An isoleucine, set in a loop just beyond a cluster of acidic side chains, stood out at the binding site on the target, a bacterial Ig-like domain-containing protein from Bacteroidales. All structures and binding outcomes here were computed, and none was measured.

Target sequence: MLETYINSLDIRMELEDSIFSMYPDTLHMNIINNSDYKLLTGSRYSMKYFESGIWKSISQLENTIWADVEIPVDPQSSRGSDAILFIRNLKPGRYRIEKEFSIVIPTIKRSPNNIRITLSDEFILK

Starting antibody Fv: VH: EVQLVESGGGLVQPGGSLRLSCAASGFTIDFIKMHWVRQAPGKGLEWVASIKASSGSTSYADSVKGRFTISADTSKNTAYLQMNSLRAEDTAVYYCARKPDSISGGNAFHYWGQGTLVTVSS VL: DIQMTQSPSSLSASVGDRVTITCRASQSRYDEVAWYQQKPGKAPKLLIYSTDKLQSGVPSRFSGSRSGTDFTLTISSLQPEDFATYYCQQKNVIYYTFGQGTKVEIK

Numbering runs sequentially along each chain. Binder residues are marked VH or VL, and unmarked residues are the target's. The baseline was always the best design so far.

In round 1, introducing VH Lys52→Leu in CDR-H2 gave a large decline in predicted binding. The lysine had formed a salt bridge with Asp121 and hydrogen bonds to Ser18 and the Leu15 backbone. Leucine can make none of these, which probably explains why the variant could not be placed reliably on the target.

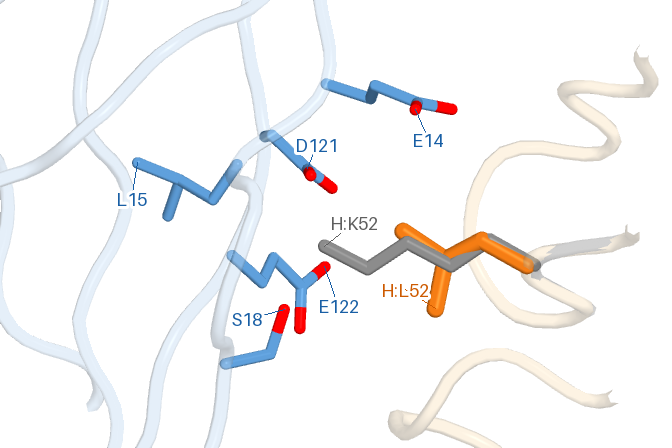
VH Lys52→Leu on the earlier design's pose near Leu15, Ser18 and Asp121, with the old side chain gray, the new one orange and target residues blue. The close-ups each come from a single predicted structure, whose polar contacts are dashed; the text follows the consensus of the predictions, so the two can differ.

In round 2, the VH Ser102→Gly form, altered in CDR-H3, was predicted to perform far better than the baseline. Serine had only grazed Ile19, whereas glycine made a backbone-to-backbone hydrogen bond with it. That pairing plausibly anchored the loop, outweighing the bonds to Arg12 lost by VH Ser57 and VH Thr58. This became the baseline.

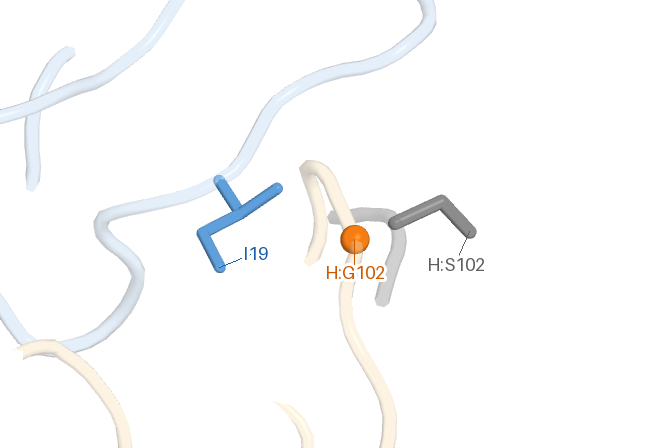
VH Ser102→Gly beside Ile19.

In round 3, VH Ile103→Pro + VL Ile94→Val yielded a binder modelled to grip more firmly. In CDR-H3, isoleucine had rested against Phe20, Met22 and Pro24, while proline met Asp17 and Phe20 and may have stiffened the loop. In CDR-L3, the shorter valine kept Asn30 and Ile32 but gave up Ser78. Neither could be credited alone, and both were carried forward.

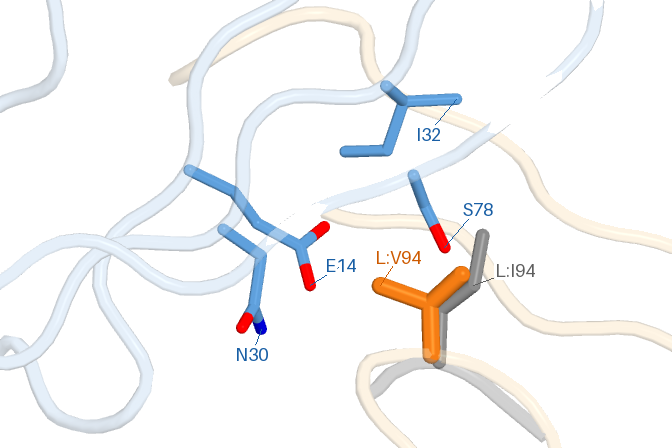
VL Ile94→Val near Asn30, Ile32 and Ser78.

Round 4 introduced VH Pro100→Ala + VH Ser104→Glu in CDR-H3, and predicted binding improved. Neither original residue had held a steady contact, and their replacements only brushed Asp17 and Met22, respectively. VL Lys91 regained packing against Glu16, but the contacts did not clearly explain the gain. The pair joined the baseline.

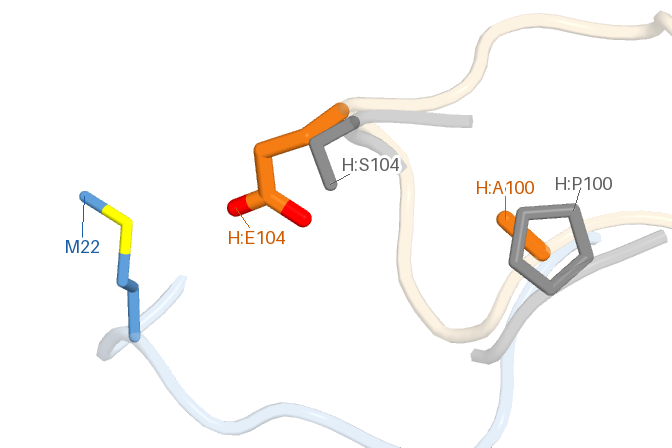
VH Pro100→Ala + VH Ser104→Glu with Met22.

The VH Lys52→Leu + VL Arg29→Lys form of round 5 performed far worse in prediction. In CDR-L1, the arginine had paired with Asp82, leaned on Gly80 and hydrogen-bonded to Asn30 and the Met29 backbone. No dependable pose emerged. Since the leucine alone had done the same earlier, this said little about lysine standing in for arginine.

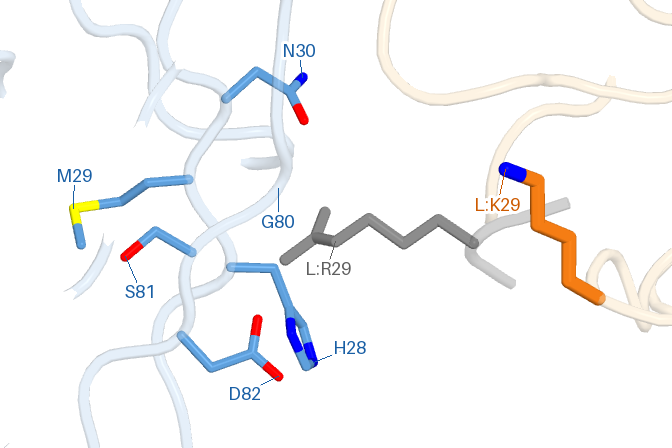
VL Arg29→Lys on the earlier design's pose near Met29, Asn30, Gly80 and Asp82.

In round 6, VH Ser57→Asn + VL Val93→Asn yielded a much weaker predicted grip. The CDR-H2 asparagine still lay against Arg12 and Glu14 but lacked the serine's hydrogen bond to Glu14. In CDR-L3, valine's packing against Asn30, Ser78 and Arg79 dwindled to glancing contact. VH Lys52 also lost its bond to Leu15. Either substitution might have been responsible.

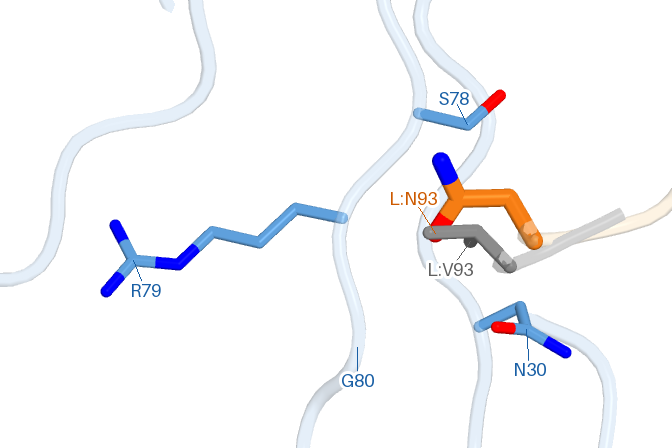
VL Val93→Asn near Asn30, Ser78 and Arg79.

Introducing VH Phe31→Leu + VH Gly102→Phe in round 7 left predicted binding about the same. In CDR-H1, leucine covered Ile19, Glu122 and Ile124 as phenylalanine had. The new CDR-H3 phenylalanine kept the backbone bond to Ile19, added one to Ser21 and spread over Asp17, Phe20, Met22 and Pro24, while VH Pro103 lost its hold on Asp17 and Phe20. The backbone pairing thus seemed more important than a small side chain, though opposing effects could have cancelled. The baseline stood.

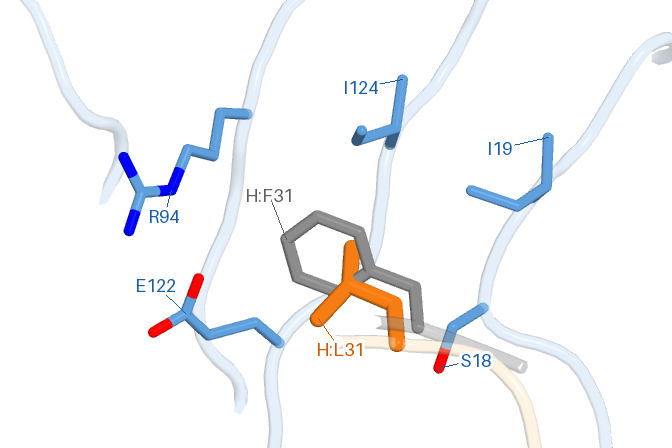
VH Phe31→Leu near Ile19, Glu122 and Ile124.

In round 8, the VH Thr58→Trp + VL Val93→Ser form was computed to perform worse than the baseline. Threonine in CDR-H2 had scarcely reached Ile32 and Asn34, whereas tryptophan lay against Asp10 and Arg12 and bonded to the latter through its backbone. Serine traded the valine's packing for a hydrogen bond to Ser78, and VL Arg29 lost its salt bridge to Asp82. These VL losses may have outweighed the VH gains.

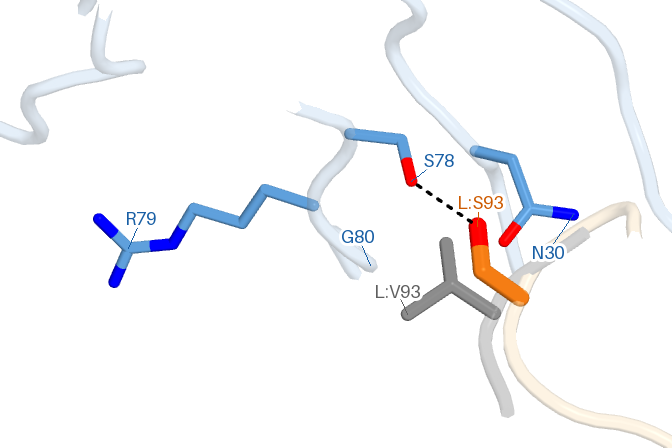
VL Val93→Ser near Asn30, Ser78 and Arg79.

In round 9, VH Ser55→Asn in CDR-H2 yielded a binder expected to grip less firmly. Serine had nestled against Glu14 and Asp121, with a backbone hydrogen bond to Asp121. Asparagine formed hydrogen bonds with Arg12, Met13 and Asp121 but lost the packing, and VL Arg29 parted from Gly80 and Asp82. Close fit apparently counted for more here than extra polar bonds.

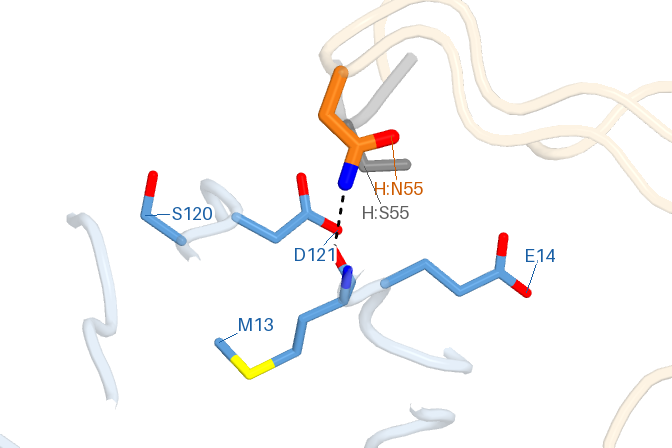
VH Ser55→Asn near Met13, Glu14 and Asp121.

Round 10 introduced VL Val94→Met in CDR-L3, and predicted binding fell sharply. Valine had touched both Asn30 and Ile32, but methionine held only Ile32. Across the interface, VH Lys52 lost its bond to Leu15 and VH Ser54 its bond to Asp121, suggesting that the longer side chain shifted how the whole Fv sat.

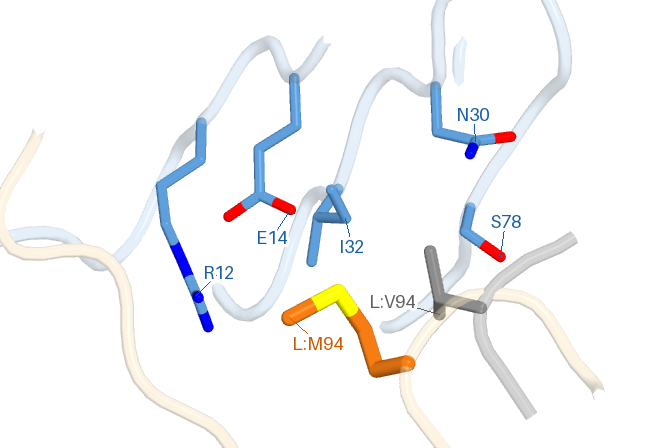
VL Val94→Met near Asn30 and Ile32.

The VH Ile32→Val form of round 11 was modelled as on a par with the baseline. Both side chains only skimmed Ile19 from CDR-H1, so removing a methyl group presumably cost little. The substitution was not kept.

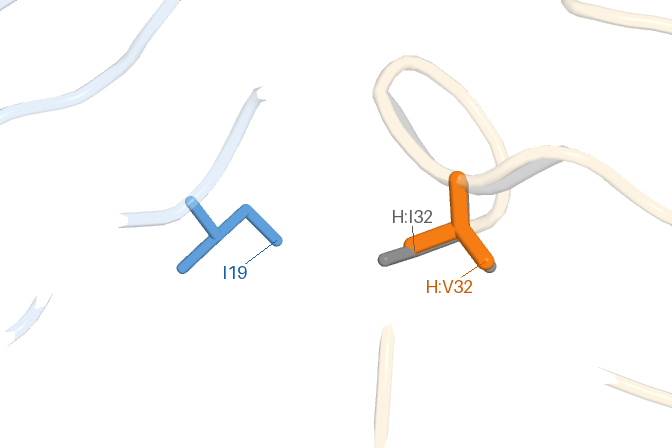
VH Ile32→Val beside Ile19.

In round 12, VH Lys52→Ala + VL Arg29→Ser yielded a far looser predicted grip. Alanine hardly reached Glu14, and serine found no lasting partner. The salt bridges to Asp121 and Asp82 vanished with the accompanying hydrogen bonds. Removing positive charges from this acidic surface was the likely cause, though their shares could not be separated.

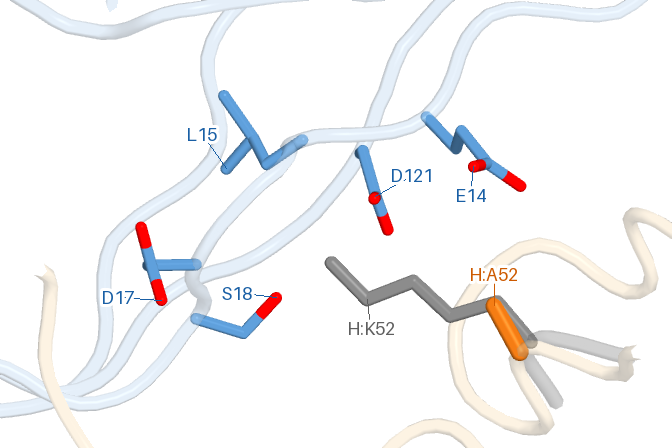
VH Lys52→Ala near Glu14, Leu15, Ser18 and Asp121.

Introducing VH Ser57→Ile + VH Asp101→Thr in round 13 brought a steep decline in computed binding. Isoleucine stayed against Arg12 and Glu14 but had no hydroxyl to offer Glu14, and neighbouring VH Ser54 and VH Ser55 lost contacts with Asp121. In CDR-H3, threonine only grazed Ile19, where aspartate had packed. Either loss could have mattered.

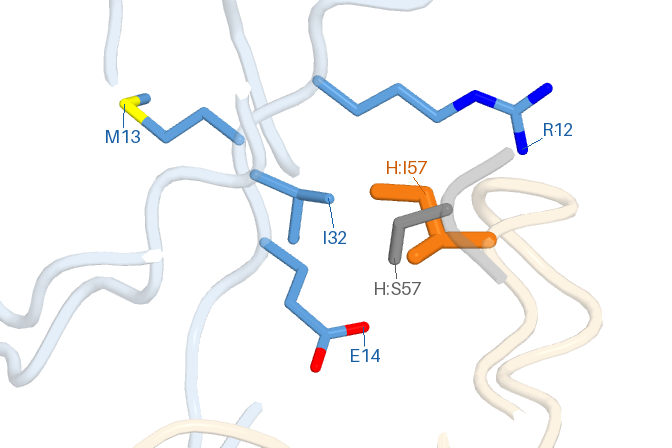
VH Ser57→Ile near Arg12 and Glu14.

In round 14, the VL Val94→Tyr form was predicted to perform far below the baseline. Tyrosine kept Ile32 and added a hydrogen bond to Asn34, but lost Asn30. As with methionine, the CDR-H2 bonds from VH Lys52 to Leu15 and from VH Ser54 to Asp121 broke, again suggesting a side chain too large for the spot.

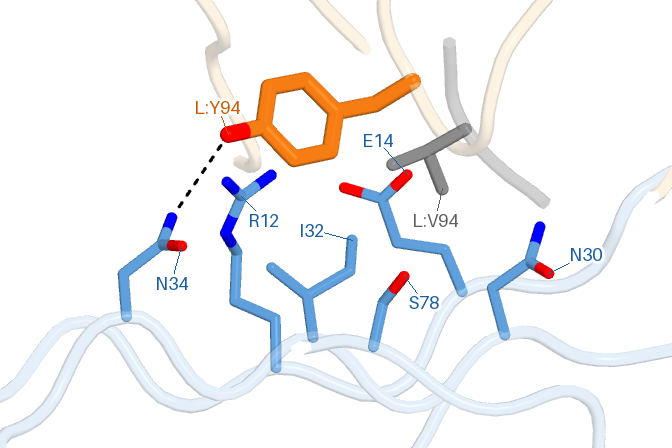
VL Val94→Tyr near Asn30, Ile32 and Asn34.

In round 15, VH Ser57→Tyr + VH Pro103→Met yielded a binder modelled to grip much less firmly. Tyrosine lay against Arg12 and Glu14 without the serine's hydrogen bond, and nearby CDR-H2 contacts loosened. Methionine merely brushed Asp17 and His28, giving up proline's packing on Asp17 and Phe20. A new salt bridge from VH Asp101 to Lys126 did not compensate, and neither substitution could be singled out.

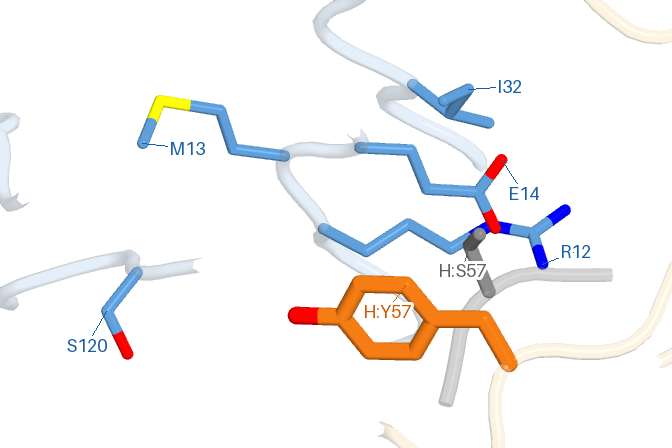
VH Ser57→Tyr near Arg12 and Glu14.

The best design was therefore the round 4 baseline, carrying VH Pro100→Ala + VH Ser102→Gly + VH Ile103→Pro + VH Ser104→Glu + VL Ile94→Val. It was predicted to bind far better than the starting Fv, with a confidently modelled interface.

Final sequence: VH: EVQLVESGGGLVQPGGSLRLSCAASGFTIDFIKMHWVRQAPGKGLEWVASIKASSGSTSYADSVKGRFTISADTSKNTAYLQMNSLRAEDTAVYYCARKADGPEGGNAFHYWGQGTLVTVSS VL: DIQMTQSPSSLSASVGDRVTITCRASQSRYDEVAWYQQKPGKAPKLLIYSTDKLQSGVPSRFSGSRSGTDFTLTISSLQPEDFATYYCQQKNVVYYTFGQGTKVEIK

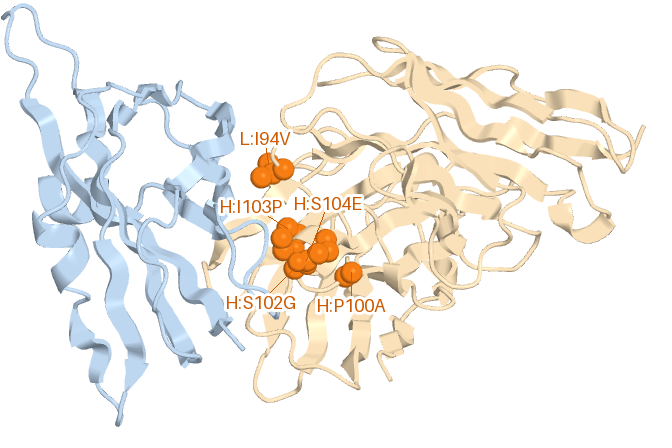
The final complex, with the target pale blue, the binder pale orange and side chains that differ from the start as orange spheres.

The predictions favored positive side chains facing the target's acids, with VH Lys52 at Asp121 the best supported. VH Lys33 at Glu14, VH Lys99 at Asp17, VL Lys91 at Glu16 and VL Arg29 at Asp82 completed that pattern, though none was varied alone. They also favored a backbone bond from VH position 102 to Ile19, with a hydrophobic VH residue 31 covering that isoleucine and Ile124.

Elsewhere, the predictions leaned toward compact residues: serine at VH position 55, and valine at VL position 94, where the similarly branched isoleucine also reached Asn30 and Ile32. VH Ser57, VH Pro103 and VL Val93 appeared worth keeping, on evidence from paired substitutions only. The changes to avoid were removing the VH Lys52 charge, enlarging the CDR-H2 serines near Glu14, placing long or aromatic side chains at VL position 94, and trading close packing for extra hydrogen bonds.